The target is an SHSP domain-containing protein from unclassified Acidobacteriota.

Target sequence: MTVKGESLRELVQIQRKMNQLFEEMLQPDRPRPASPEYTWVPAADVFEDAESFFVELELPGIQLSDVELACEDNILRVLGERKPLMELTRQSVQRMERYLGPFGREFSFPEALDATRVEARLQDGVLFVKIPKRQSQTLRVK

Starting antibody Fv, with heavy (HC) and light (LC) chains each numbered sequentially: VH: EVQLVESGGGLVKPGGSLKLSCAASGFQFNLKRMSWVRQSPEKRLEWVATIVAISGSTYYPDSVKGRFTISRDNAKNTLYLQMSSLRSDDTAIYYCTRLRGPSSAFDYWGQGTILTVSS VL: DIVVTQSPKFMSTSAGDRVSITCKARQDIDNYLNWYQQKPGQSPKLLIYRASNRHTGVPDRFTGSGSGTDFTLTISSVQSEDVADYFCQQYLDYPLTFGAGTKLELK

In silico complex, binder last:
Amino acid sequence: MTVKGESLRELVQIQRKMNQLFEEMLQPDRPRPASPEYTWVPAADVFEDAESFFVELELPGIQLSDVELACEDNILRVLGERKPLMELTRQSVQRMERYLGPFGREFSFPEALDATRVEARLQDGVLFVKIPKRQSQTLRVK
Amino acid sequence: EVQLVESGGGLVKPGGSLKLSCAASGFQFNLKRMSWVRQSPEKRLEWVATIVAISGSTYYPDSVKGRFTISRDNAKNTLYLQMSSLRSDDTAIYYCTRLRGPSSAFDYWGQGTILTVSS
Amino acid sequence: DIVVTQSPKFMSTSAGDRVSITCKARQDIDNYLNWYQQKPGQSPKLLIYRASNRHTGVPDRFTGSGSGTDFTLTISSVQSEDVADYFCQQYLDYPLTFGAGTKLELK
Repeated sequence: MTVKGESLRELVQIQRKMNQLFEEMLQPDRPRPASPEYTWVPAADVFEDAESFFVELELPGIQLSDVELACEDNILRVLGERKPLMELTRQSVQRMERYLGPFGREFSFPEALDATRVEARLQDGVLFVKIPKRQSQTLRVK
Repeated sequence: EVQLVESGGGLVKPGGSLKLSCAASGFQFNLKRMSWVRQSPEKRLEWVATIVAISGSTYYPDSVKGRFTISRDNAKNTLYLQMSSLRSDDTAIYYCTRLRGPSSAFDYWGQGTILTVSS
Repeated sequence: DIVVTQSPKFMSTSAGDRVSITCKARQDIDNYLNWYQQKPGQSPKLLIYRASNRHTGVPDRFTGSGSGTDFTLTISSVQSEDVADYFCQQYLDYPLTFGAGTKLELK
């Protein structure tokens, strides 16, 4: 059983790599992982208003407990890991098209960010991140 | 330099309550998932609670679900664990921990605070 | 719950020896396994994440390997400062679970 499970895992990993290479061929301008630790990059849209930037990432099958944000100056990084939903050793793989494993995406903005007021929520497989712009003045009235 | 400092441990009778605190510094606390992990007198490690950074969603194993509540105050960079209906098998060192990004590894641990539940 | 089982429970060795500690999961957990070191009187610290990646500051003599159900932490040349308890931890699914630990001592 363990030998069969390991062989299936190797096949799944090969199929994942082939799917990633195929996607890169079809959309060569698609963002690549920022680090060798990450195996895939989620699709994202970025929006802006006068006070904030907004990022929406397609992350179906991921819980907020599996996501980390890092925010430094004008850069937001979204990190995480997508795990298989099915136990691999109990099922024969017929097709594997979903990207699994660690992911990371980095967004560079034209302005400095306020990391202390970042907000995020996950709904219907989409991660929504609100990142307020850093204010040049922080005076407070008592 | 990442620092996590727990406080609030002590001696409590069975059925009692206690709230632990963890002061965090040296990182963007509001963006990090945080956890409590305990270690029994027999040195067994058990994950006790996790709180997601922004949404505040919480997760617990069955052994403490319904009795323990993890919470955080991002303005004070402080993590909490409210414990109630304490039992003798809750006796342990309680560690404040930070979760690493994609691997869900506990990459920084505090010094721990001791809870003893004894009649 | 995903059970992970460590062996041996106790190991006595000489400085400079190569030692291996195993962690076996009851089900396939791919590479979702971490290793921790806890020196006497100290808190645990992360050694290896995702089966084989050394955490920052961990000496090269510590190597993690394995996937699926069988994982190994290897110390290629044991030093006196490596006297500690070692724990594995799976993170494929909640609840996050730890092995029972392996105590390493020097003769």

Every structure and binding change here is a computer prediction, not a measurement.

Problem: What is the predicted effect of HC L31→W on binding?

Solution: Negative. In CDR-H1, HC L31 nestles against target L69, A70, C71 and V118. The mutant cannot be placed reliably, which suggests that this hydrophobic patch has room for leucine but not for tryptophan.

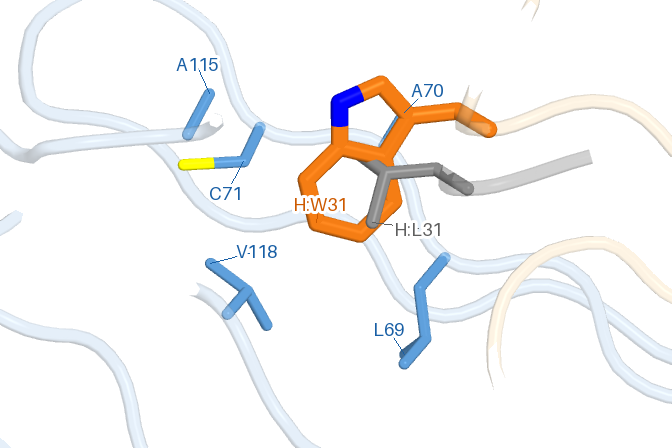
HC L31→W beside target L69, A70, C71 and V118, with the old side chain gray, the new one orange and target residues blue. Each close-up shows one of several predicted models, with close polar atoms joined by dashes; the description keeps to bonds found in a majority of the models.

Problem: Does HC N30→T + HC G101→R leave binding intact?

Solution: No, it impairs predicted binding. HC N30 hydrogen-bonds to the backbone of target A115, and the backbone of HC G101, in CDR-H3, bonds to target E68. With no dependable model of the mutant and two simultaneous changes, neither can be singled out.

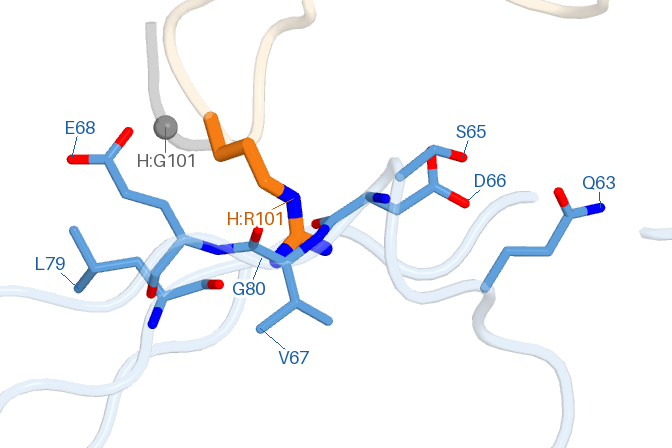
HC G101→R, laid onto the earlier pose, near target D66, E68 and G80.

Problem: After HC P102→G, how well does this antibody bind?

Solution: Less well than before, the model predicts. This CDR-H3 proline rests against target Y38, G80 and P102. Glycine removes the ring and probably loosens the loop, though the mutant's placement is too uncertain to confirm that.

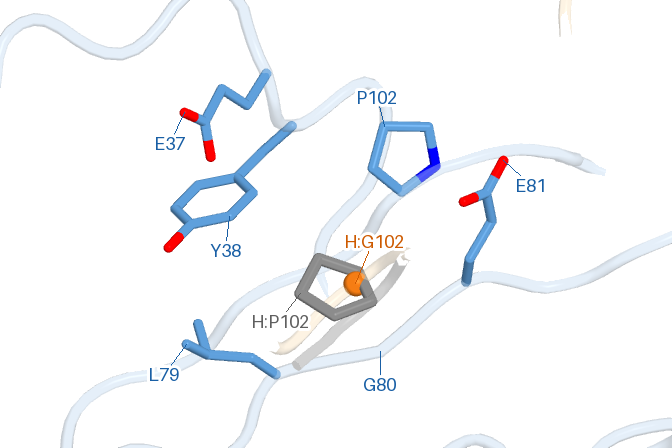
HC P102→G beside target Y38, G80 and P102.

Problem: Rate HC P102→W: helps, hurts, or neutral?

Solution: Hurts, by prediction. Again no trustworthy pose emerges. Since both shrinking and enlarging the residue fail, proline's compact, rigid shape seems to suit the surface around target Y38.

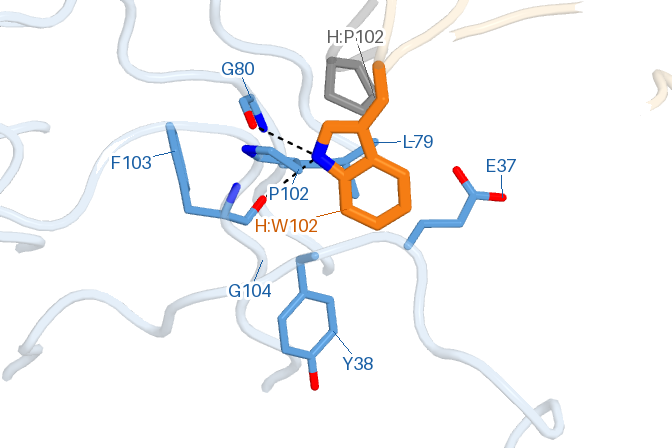
HC P102→W near target Y38, G80, P102 and F103.

Problem: Does HC V52→D strengthen the antibody's hold on the target?

Solution: Yes, predicted binding strengthens, and this mutant becomes the current lead. Both versions of this CDR-H2 residue touch target S65, whose hydroxyl may favor a small polar neighbor. Elsewhere, HC Q28 meets target A115 and HC I54 meets target L64, while HC Y59 loosens from target S65 and LC D30 loses its salt bridge to target R9.

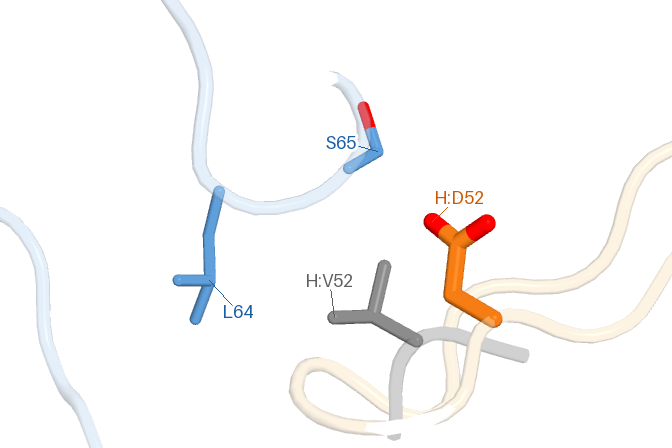
HC V52→D beside target L64 and S65.

Problem: We need a binder at least as good as the current lead. Does HC S103→R clear that bar?

Solution: Yes, it matches the lead in predicted binding, but is not kept. The CDR-H3 serine only grazes target E81, while arginine lands near the likewise positive target K83. The pose shifts: HC P102 gains target D66 and V67, and HC R100 loses its salt bridge to target E37. Gains and losses may cancel.

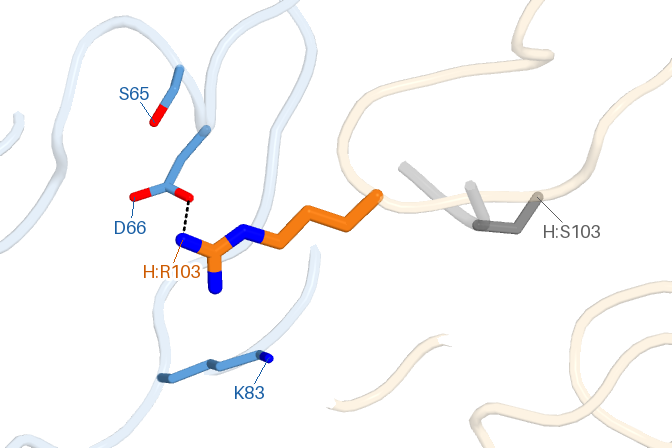
HC S103→R near target S65, D66 and K83, with the old binder laid onto the new pose.

Problem: What is the computed effect of HC I54→L on binding?

Solution: Positive, and the change joins HC D52 in the current lead. In CDR-H2, leucine keeps isoleucine's contacts with target L64, L69 and A120 and adds V67. Branching farther from the backbone probably fits this hydrophobic surface better.

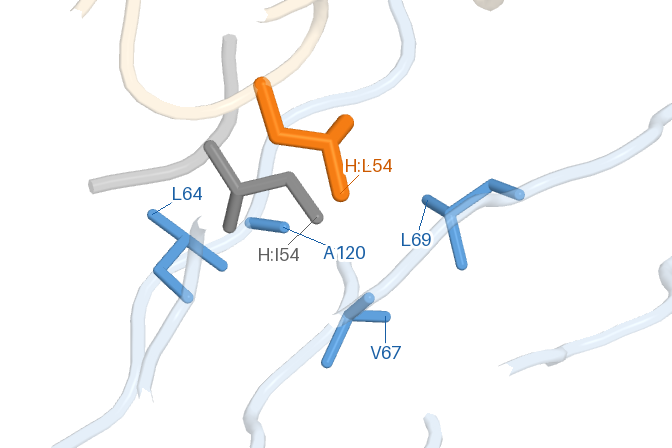
HC I54→L among target L64, V67, L69 and A120.

Problem: Does HC D52→V + LC D93→S leave binding intact?

Solution: No, modelled binding suffers. Valine still touches target S65, and the new CDR-L3 serine just brushes target K83. Some contacts appear elsewhere, but HC L54 loses target V67 and LC Y32 loses its hydrogen bond to target E81. This pair alone cannot tell us which change is responsible.

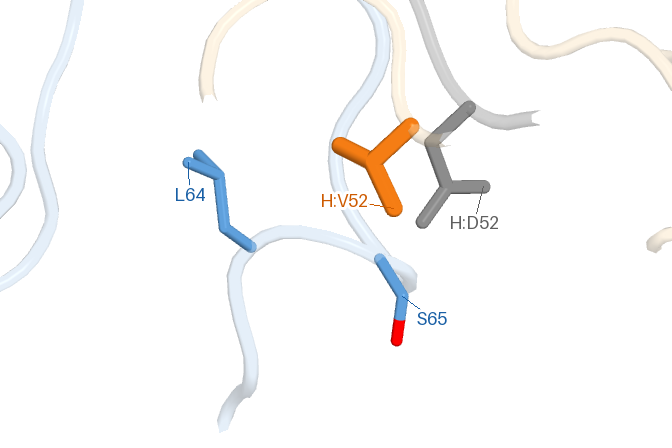
HC D52→V beside target L64 and S65.

Problem: After LC L92→F, how well is the antibody expected to bind?

Solution: Probably about as well as before, so leucine stays. Its backbone hydrogen bond to target K83 gives way to a glancing contact, suggesting that this CDR-L3 bond contributes little.

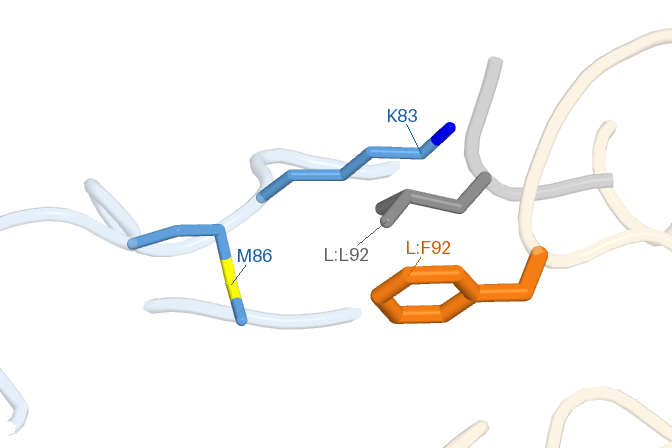
LC L92→F near target K83 and M86.

Problem: Rate HC D52→V on its own: helps, hurts, or neutral?

Solution: Hurts, according to the model. Contact with target S65 persists, but HC L54 trades target L64 and V67 for V118. New hydrogen bonds from HC Q28 and HC R33 to the target backbone apparently do not compensate. Aspartate may help through how it seats the surrounding loop.

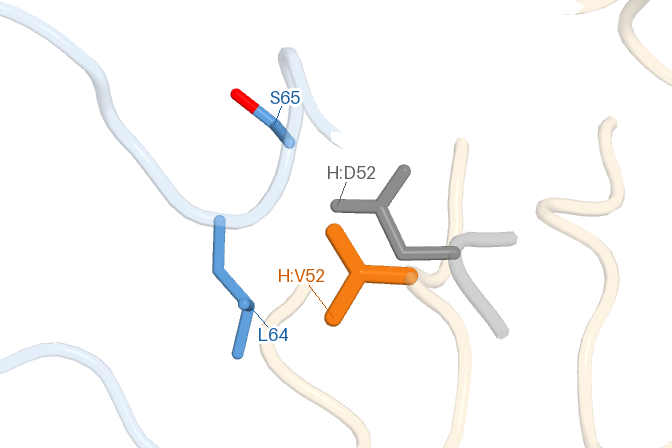
HC D52→V next to target L64 and S65.

Problem: Does HC D52→Y tighten the antibody's grip?

Solution: No, predicted binding gets much weaker. Tyrosine still meets target S65, but the contacts at target E68 rearrange: HC R33 gains a salt bridge, while HC K32 loses its packing and HC G101 its backbone hydrogen bond. The bulky ring plausibly displaces neighboring loops.

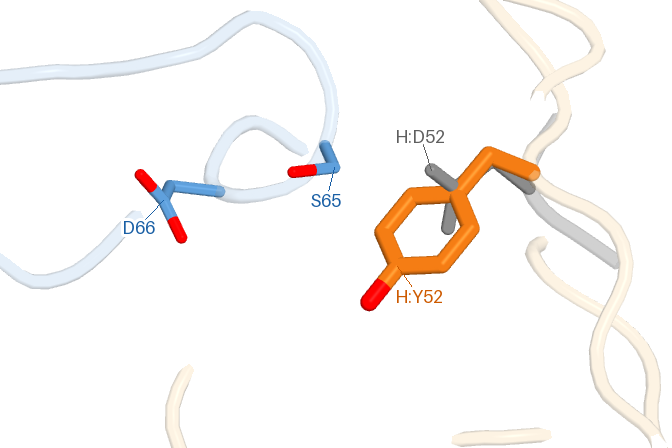
HC D52→Y beside target S65 and D66.

Problem: Is HC Y59→I + HC P102→R at least as good as the current lead?

Solution: No, its predicted binding falls short. Isoleucine gives up a faint CDR-H2 contact with target S65. Arginine keeps proline's contact with target G80 and hydrogen-bonds to the backbone of target S65 and D66, yet HC K32 stops packing against target E68 and the salt bridge from HC R100 to target E37 breaks. New bonds may not repay the loss of established ones.

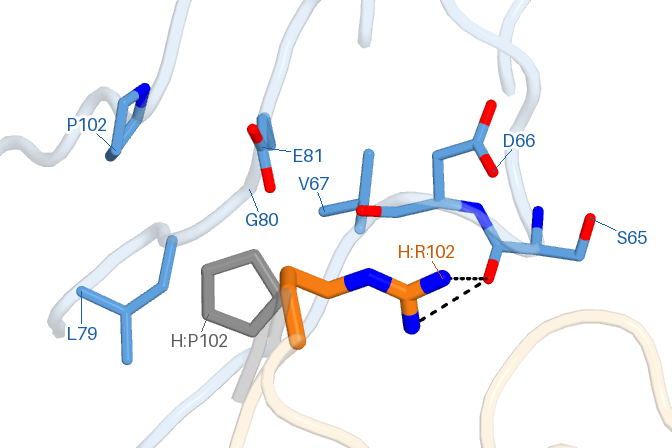
HC P102→R near target S65, D66, G80 and E81.

Problem: What does LC D93→S alone do to predicted binding?

Solution: Nothing, essentially, and it is not kept. Neither residue makes lasting contact with the target. This points to HC D52→V as the cause of the earlier pair's decline.

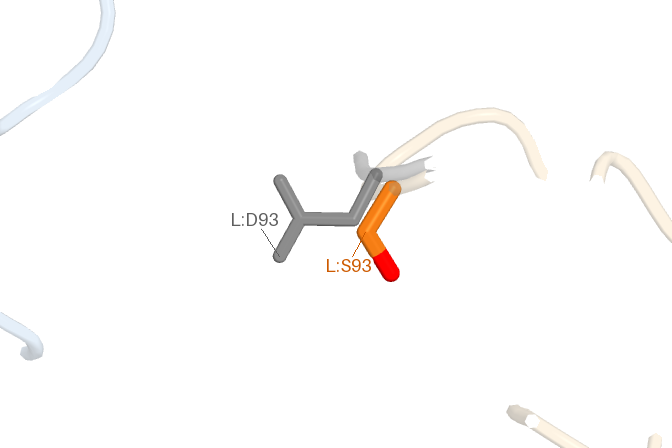
LC D93→S, with no target residue close enough to draw.

Problem: Does HC S103→D leave binding intact?

Solution: Yes, computed binding is essentially untouched, and the current lead stands. Aspartate gives up serine's slight touch on target E81. HC P102 also leaves that glutamate, and LC Y91 loses its backbone bond to target K83, apparently at little cost.

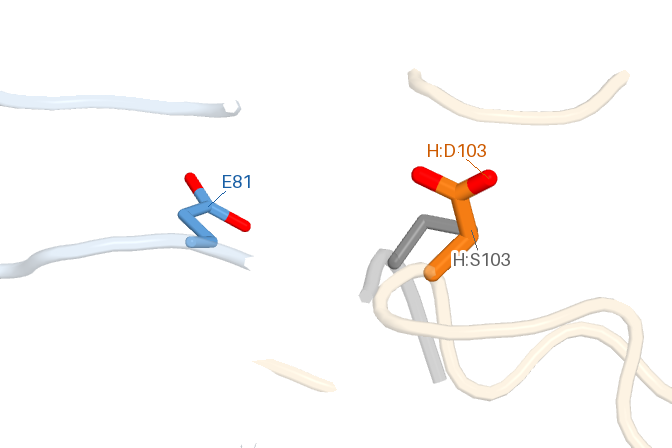
HC S103→D near target E81.

Problem: After HC S103→R, now alongside HC L54, how well does the antibody bind?

Solution: About as well as before, by prediction, so serine stays. This time arginine skims target E81 just as serine does. A position that accepts either charge probably carries little of the interface.

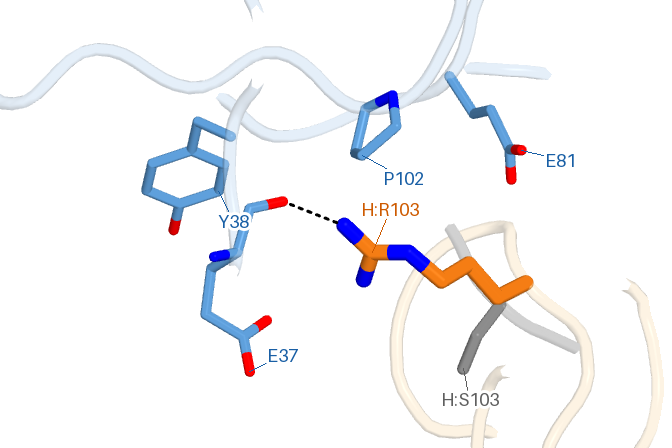
HC S103→R near target E37, Y38, E81 and P102.

Problem: Rate HC D52→V + HC G101→Y: helps, hurts, or neutral?

Solution: Helps, in the model, and both changes enter the current lead. Where glycine offers a backbone bond to target E68, tyrosine lies against target D66, E68 and G80 and hydrogen-bonds to the D66 backbone. Valine retains contact with target S65, which HC R33 and HC S55 now also engage. Because HC D52→V alone hurts, tyrosine is the likely source of the gain.

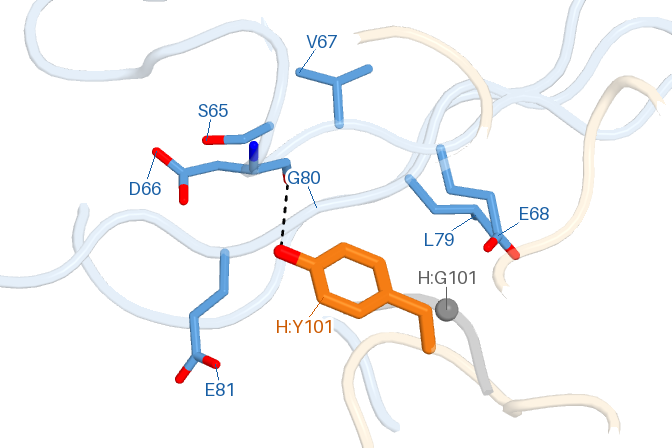
HC G101→Y against target D66, E68 and G80.

Problem: Does HC Y101→S + LC R50→Y strengthen the hold on the target?

Solution: No, predicted binding becomes far weaker. Serine hydrogen-bonds to target E68 and touches L79, but loses tyrosine's contacts with target D66 and G80. In CDR-L2, LC Y50 leans on target P102 and forfeits arginine's salt bridge to target E37. Either loss could matter, and this mutant cannot separate them.

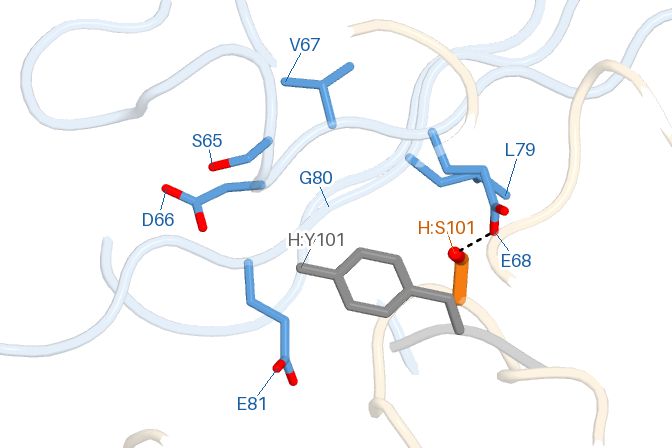
HC Y101→S near target D66, E68, L79 and G80.

The best design is therefore HC I54→L + HC G101→Y, with HC position 52 back at valine. It is predicted to bind far better than the start, with moderate confidence in the modelled interface.

Final sequence: VH: EVQLVESGGGLVKPGGSLKLSCAASGFQFNLKRMSWVRQSPEKRLEWVATIVALSGSTYYPDSVKGRFTISRDNAKNTLYLQMSSLRSDDTAIYYCTRLRYPSSAFDYWGQGTILTVSS VL: DIVVTQSPKFMSTSAGDRVSITCKARQDIDNYLNWYQQKPGQSPKLLIYRASNRHTGVPDRFTGSGSGTDFTLTISSVQSEDVADYFCQQYLDYPLTFGAGTKLELK

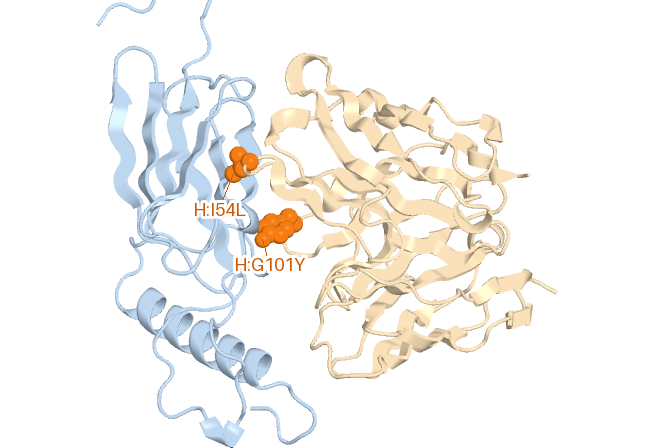
The final complex, with the target pale blue, the binder pale orange, and HC L54 and HC Y101 as orange spheres.

What does this target want from a binder? The predictions favor leucines at HC 31 and HC 54 against the hydrophobic surface around target L69, a tyrosine at HC 101 spanning target D66, E68 and G80, and a proline at HC 102 beside target Y38. Positive side chains meet the target's glutamates, with HC K32 and HC R33 at E68 and HC R100 and LC R50 at E37, although none is tested alone. At HC 52 the predictions prefer a small residue, with aspartate ahead of valine when HC 101 is glycine; aspartate together with HC Y101 remains untested.

The changes tried at HC 103, LC 92 and LC 93 make little predicted difference. The models disfavor large aromatic rings at HC 31 and HC 52, replacing HC P102, and giving up HC Y101 and LC R50 together.